The target is a helix-turn-helix protein from Oxalobacteraceae, possibly just one domain of it.

Target sequence: MNAEHSIPSTHTTELARLVNCLDELAFAALAGVKLTTLEAWRKRGEGPEYVLLGRSYLYPIAAVQAYIDRRVRKRTSIRAKDQLL

Starting nanobody, numbered sequentially along the chain: EVQLVESGGGLVQPGGSLRLSCAASGSIENLILMAWYRQAPGKGRELVAGIFSDGFTLYADSVKGRFTISRDNAKNTLYLQMNSLRPEDTAVYYCAFAEYDEDDNDVYYYWGQGTLVTVSS

Every structure and binding outcome here is a computer prediction, not a measurement.

Does D106S strengthen predicted binding? The nanobody's Asp106, in CDR3, rests against the target's Lys34 and hydrogen-bonds to the backbone of Leu35. No, binding is predicted to weaken, and the variant has no reliable pose. Serine is shorter and uncharged, so it may hold this loop of the target less well.

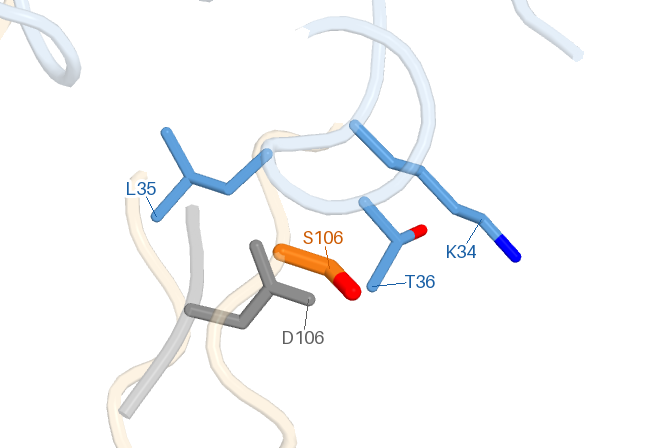
D106S near the target's Lys34, Leu35 and Thr36, with the old side chain in gray, the new one in orange and target residues in blue. Dashes in these pictures mark polar contacts in a single prediction; a bond that most other predictions lack is treated as absent in the text.

Does D106G raise predicted binding? It removes the same side chain from beside the target's Lys34 and Leu35 altogether. It doesn't; it lowers it, again leaving the pose uncertain. Both results suggest that aspartate's reach or charge is useful here.

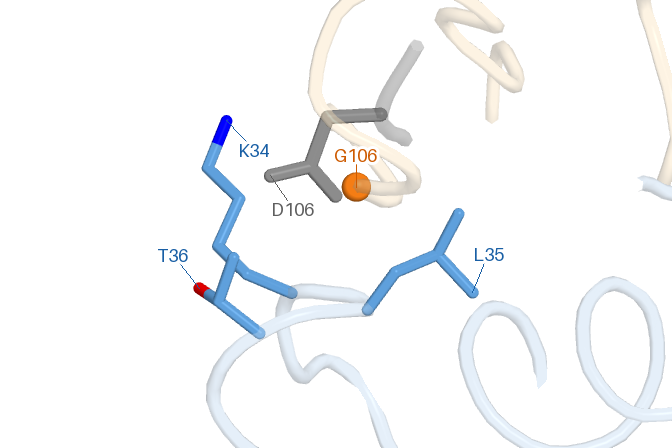
D106G laid onto the earlier design's pose, beside the target's Lys34, Leu35 and Thr36.

Is Y108V predicted to enhance affinity, reduce it or leave it alone? Tyr108, in CDR3, only grazes the target's Lys34. The mutation is predicted to enhance affinity, and this variant becomes the incumbent, the design to beat. Val108 makes no lasting contact with the target, and the pose shifts. The contacts don't explain the gain, though losing a bulky ring may let the nanobody settle differently.

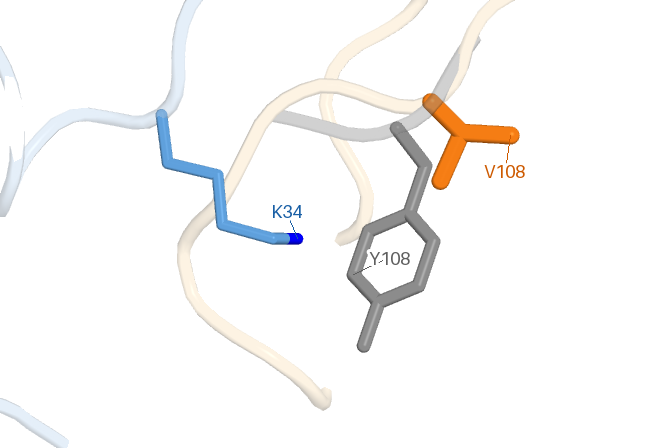
Y108V beside the target's Lys34.

Does L33F strengthen modelled binding? Leu33, in CDR1, sits against the target's helical Ala29 and Leu30. No, modelled binding gets much weaker, with no dependable pose. Phenylalanine is still hydrophobic, but its rigid ring may fit poorly so close to the helix.

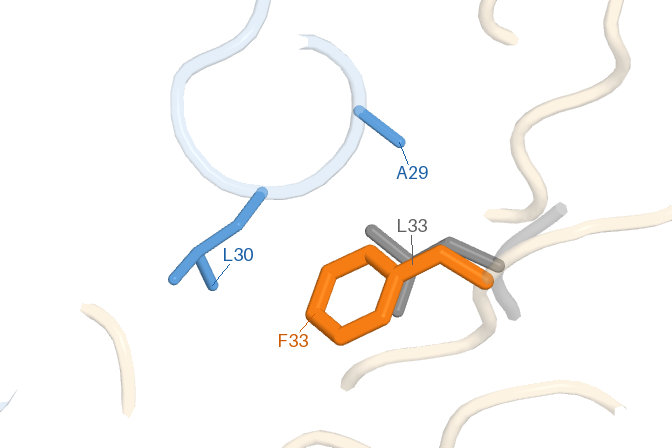
L33F next to the target's Ala29 and Leu30.

Does A98M raise predicted binding? Ala98, at the base of CDR3, just brushes the target's Ala29. It doesn't; the prediction is about flat, so alanine stays. Methionine makes firmer contact with Ala29, but the nanobody's Tyr109 loses its hydrogen bond to the target's Gly32 backbone. The two changes may cancel.

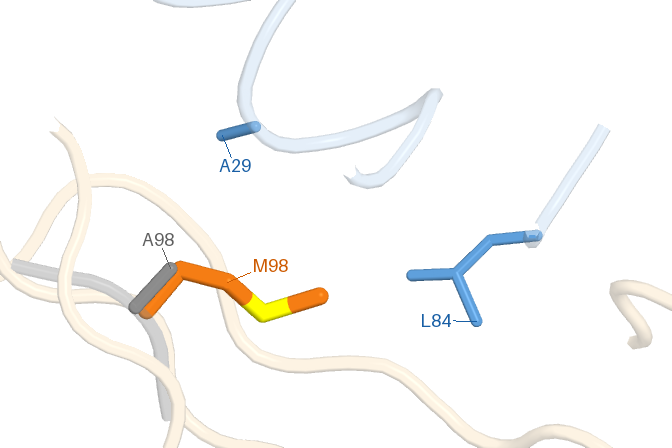
A98M with the target's Ala29 and Leu84.

How should we classify D54N? Asp54, in CDR2, lies against the target's Arg17 and forms a salt bridge with it. It is predicted to be affinity-neutral and is not kept. Asparagine only skims Arg17, Cys21 and Leu22. The nanobody's Ile32 gains contact with the target's Ala26, and its Phe56 with Asn20 and Cys21, while its Asp61 and Tyr109 lose hydrogen bonds. The salt bridge appears dispensable when other contacts can compensate.

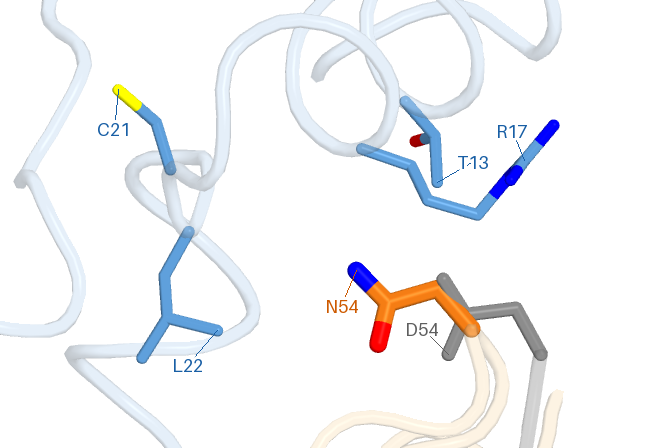
D54N among the target's Thr13, Arg17, Cys21 and Leu22.

Does D54P strengthen predicted binding? This mutation also gives up the salt bridge to the target's Arg17. No, predicted binding falls sharply, and the pose is unresolved. Since asparagine is tolerated, lost charge alone is an unlikely cause. Proline's constrained backbone may distort the CDR2 turn.

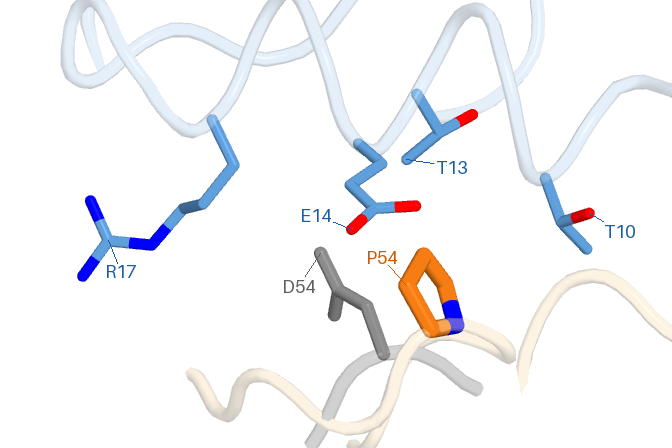
D54P near the target's Thr10, Thr13, Glu14 and Arg17.

Does A98Y raise computed binding? It puts a large ring where alanine lightly meets the target's Ala29. It doesn't; computed binding drops. Tyrosine reaches Ala29 and Gly32, and the nanobody's Leu58 gains contact with the target's Leu30. However, Phe56 loses the target's Leu22, and Asp61 and Tyr109 lose hydrogen bonds to its Gln65 and Ala28. The ring probably nudges the rest of the interface out of place.

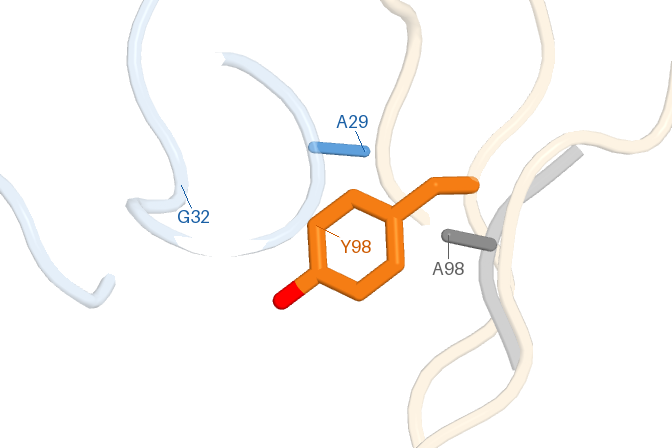
A98Y with the target's Ala29 and Gly32.

Is F52M enhancing, reducing or neutral for affinity? Phe52, in CDR2, covers a hydrophobic patch made of the target's Leu22, Ala26 and Leu30. It is predicted to be strongly affinity-reducing, with no trustworthy pose. A slim, flexible methionine probably cannot cover that patch as a broad ring does.

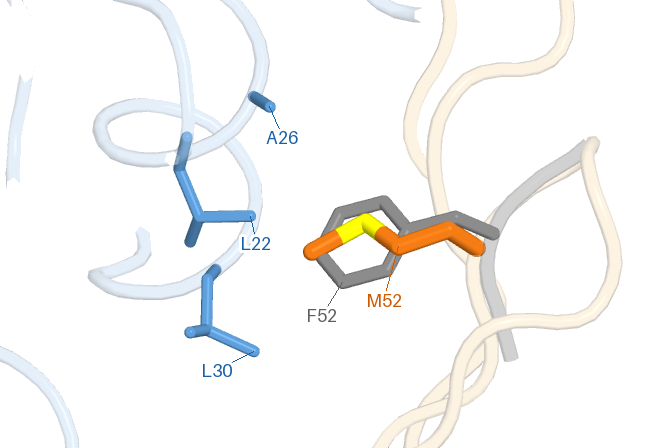
F52M facing the target's Leu22, Ala26 and Leu30.

Does L58G strengthen predicted binding? Leu58, in CDR2, makes glancing contact with the target's Leu22, Leu30, Ile61, Val64 and Gln65. No, predicted binding is far weaker, and no clear pose emerges. Light contacts may add up when one side chain fills the space between several hydrophobic residues. Glycine could also loosen the nanobody's own backbone.

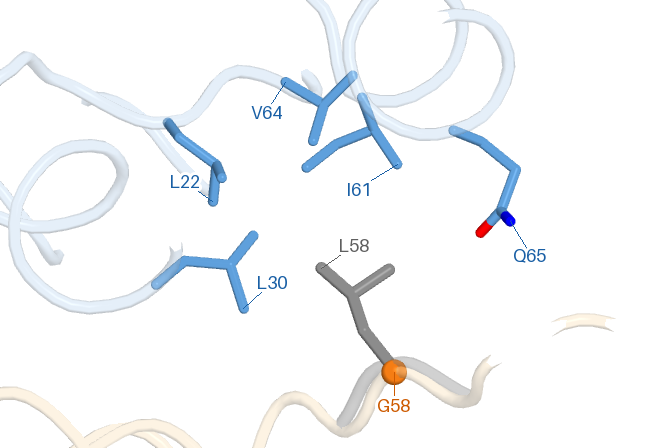
L58G amid the target's Leu22, Leu30, Ile61, Val64 and Gln65.

Does F56N raise modelled binding? Phe56, also in CDR2, leans on the target's Leu22 and Ile61. It doesn't; it lowers it greatly, and the variant cannot be placed with confidence. A small polar amide is likely a poor partner for those greasy side chains.

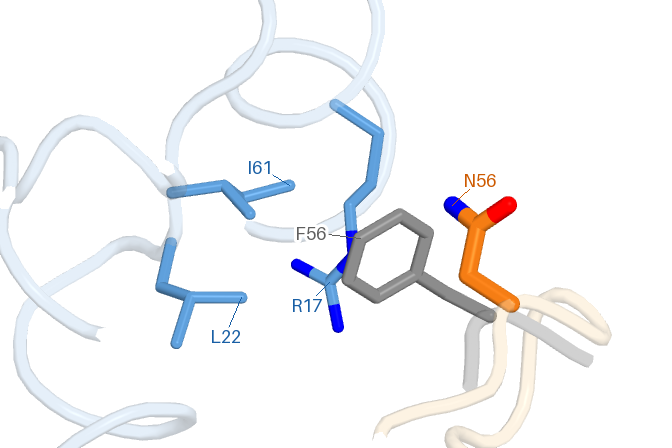
F56N near the target's Arg17, Leu22 and Ile61.

Which category does F56L fall into? It replaces the same ring, against the target's Leu22 and Ile61, with a branched aliphatic side chain. It is predicted to be affinity-enhancing, and joins Y108V in the incumbent. Leu56 nestles against the target's Arg17 and Ile61. The nanobody's Asp61 trades its hydrogen bond to the target's Gln65 for one from its backbone to Asp69. The site seems to need hydrophobic character, but not an aromatic ring.

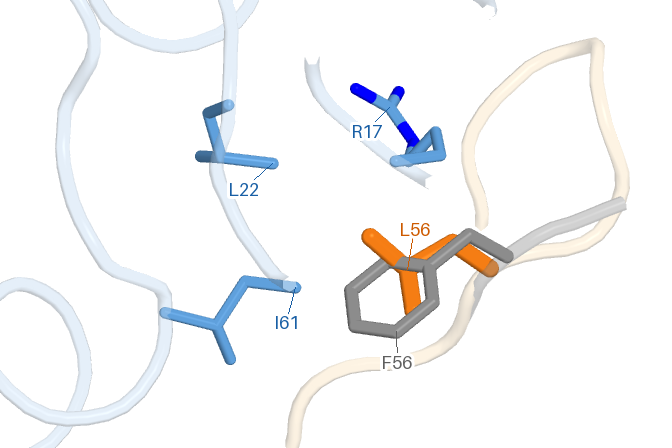
F56L near the target's Arg17, Leu22 and Ile61.

Does L58Y strengthen predicted binding? It enlarges the leucine that loosely borders the target's Leu22, Leu30, Ile61, Val64 and Gln65. No, predicted binding gets weaker. Tyrosine presses on Leu30 and Gln65 and hydrogen-bonds to the latter, while the nanobody's Asp106 gains a hold on the target's Leu35. But Leu56, Asp61 and Val107 lose contacts with the target's Ile61, Asp69 and Ala29, respectively. The extra bulk appears to cost more elsewhere than it earns locally.

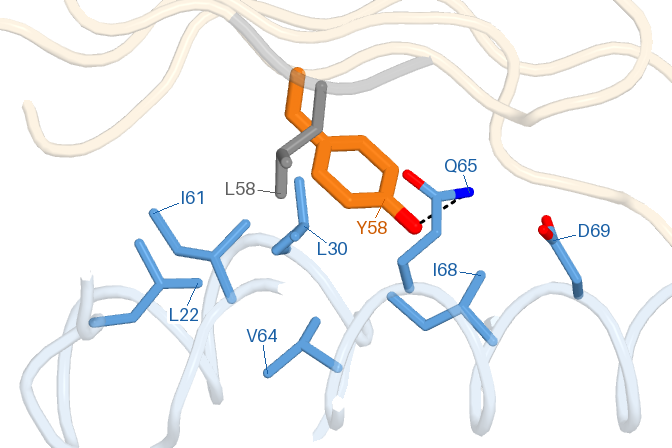
L58Y with the target's Leu22, Leu30, Ile61, Val64, Gln65, Ile68 and Asp69.

Does L33K raise computed binding? It puts a positive charge where leucine meets the target's Ala29 and Leu30. It doesn't; computed binding drops steeply, without a credible pose. Burying a charge against nonpolar side chains is probably too costly.

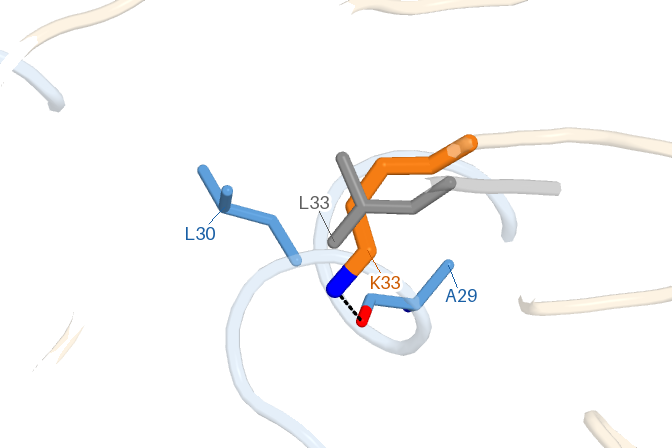
L33K next to the target's Ala29 and Leu30.

Is L33N enhancing, reducing or neutral? The leucine on the target's Ala29 and Leu30 now becomes an uncharged polar residue of similar size. It is predicted to reduce affinity. Asparagine keeps Ala29 but loses Leu30, and a new hydrogen bond from the nanobody's Asp106 to the target's Leu35 backbone doesn't make up the difference. Leucine's hydrophobic surface seems to matter as well as its size.

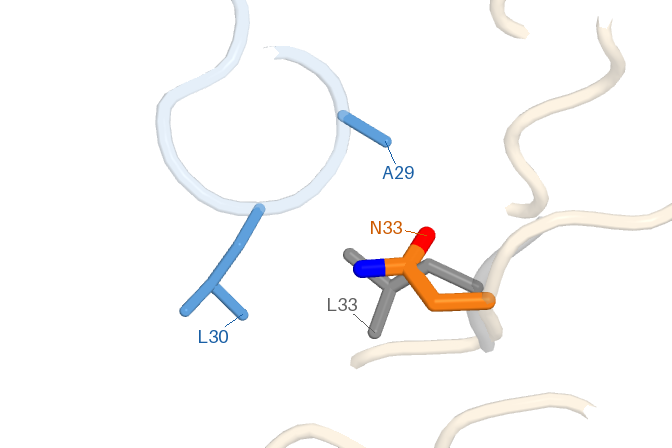
L33N next to the target's Ala29 and Leu30.

Does N105D strengthen predicted binding? Asn105, in CDR3, makes only faint contact with the target's Leu35. No, predicted binding stays about the same, and the incumbent stands. Aspartate merely brushes Ser6 and Leu35, so the new charge probably has little to act on.

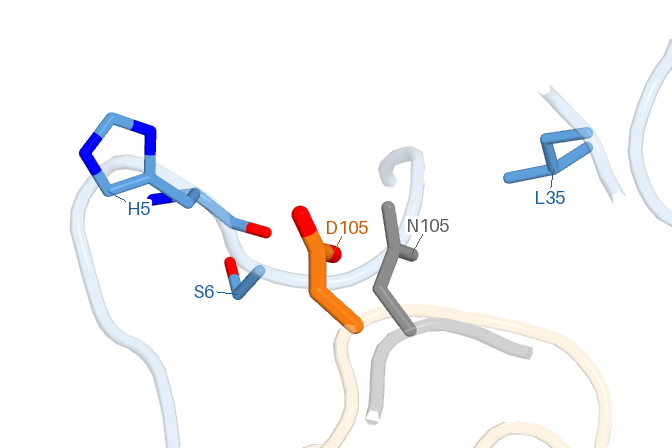
N105D near the target's His5, Ser6 and Leu35.

Does Y109H raise modelled binding? Tyr109, in CDR3, hydrogen-bonds to the target's backbone at Ala28, Ala29 and Gly32, and lies against Ala29, Gly32 and Leu84. It does, and the incumbent takes on Y109H. Histidine keeps the hydrogen bond to Ala29 and rests on Gly32 and Val33. The nanobody's Ala98 now sits firmly on the target's Ala29, and its Asp106 both contacts Leu35 and hydrogen-bonds to that residue's backbone. The smaller ring may let CDR3 seat better, despite making fewer hydrogen bonds itself.

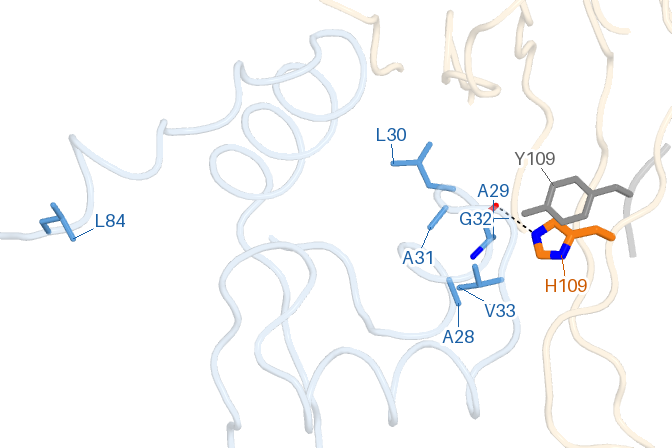
Y109H beside the target's stretch from Ala28 to Val33, along with Leu84.

How does L33F rate now that F56L and Y109H are in place? Leu33 still touches the target's Ala29 and Leu30. The mutation is predicted to reduce affinity, though by less than before. This time phenylalanine has a defined pose and contacts both residues. Those contacts don't explain the loss, but leucine's shape may simply fit better.

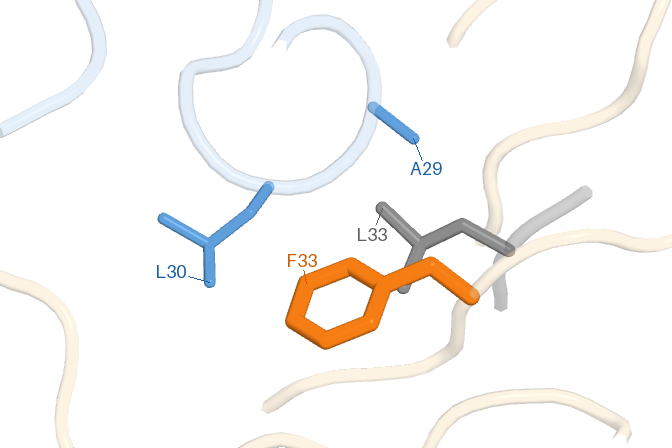
L33F in the updated design, next to the target's Ala29 and Leu30.

Does N105E strengthen predicted binding? Asn105 now skirts the target's His5 and Leu35. No, the prediction hardly moves, so asparagine stays. Glutamate only grazes Leu35, which fits a peripheral position indifferent to negative charge.

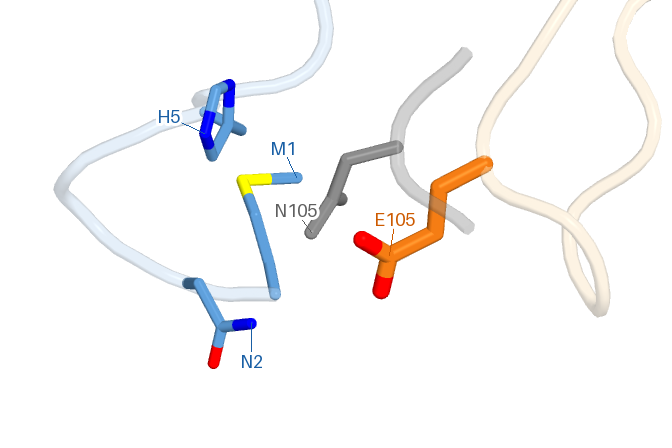
N105E near the target's Met1, Asn2 and His5.

The best design carries Y108V, F56L and Y109H. It is predicted to bind far better than the starting nanobody, and its modelled interface is moderately confident.

Final sequence: EVQLVESGGGLVQPGGSLRLSCAASGSIENLILMAWYRQAPGKGRELVAGIFSDGLTLYADSVKGRFTISRDNAKNTLYLQMNSLRPEDTAVYYCAFAEYDEDDNDVVHYWGQGTLVTVSS

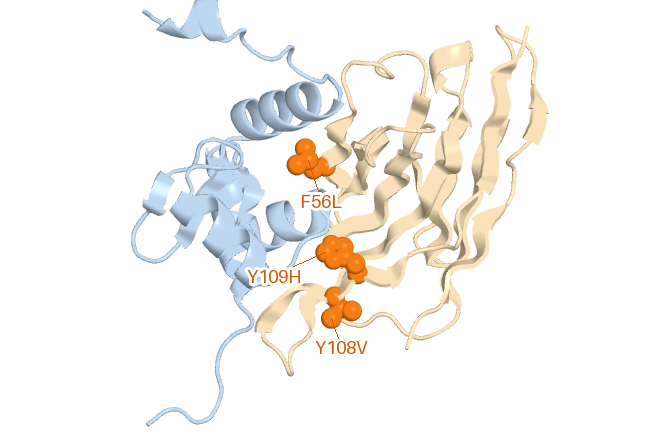
The final complex, with the target in pale blue, the nanobody in pale orange and the changed side chains as orange spheres.

The predictions favor a close hydrophobic fit over the target's Leu22, Leu25, Ala26, Ala29, Leu30 and Ile61. On the nanobody, that means an aromatic ring at 52 and leucines at 33, 56 and 58. Ile32, Tyr37, Leu47, Tyr100 and Val107 also contact this surface, though they were never varied.

Along the target's Ala29 to Leu35, the predictions favor hydrogen bonds to its backbone, from a compact histidine at the nanobody's position 109 and an aspartate at 106. Valine does better than tyrosine at 108, and alanine suffices at 98. Position 54 accepts aspartate or asparagine opposite the target's Arg17, and 105 accepts asparagine or either acid.

They disfavor polar side chains at the nanobody's 33 and 56, added rings at 33, 58 and 98, methionine at 52, proline at 54, and cutting back the side chains at 58 or 106.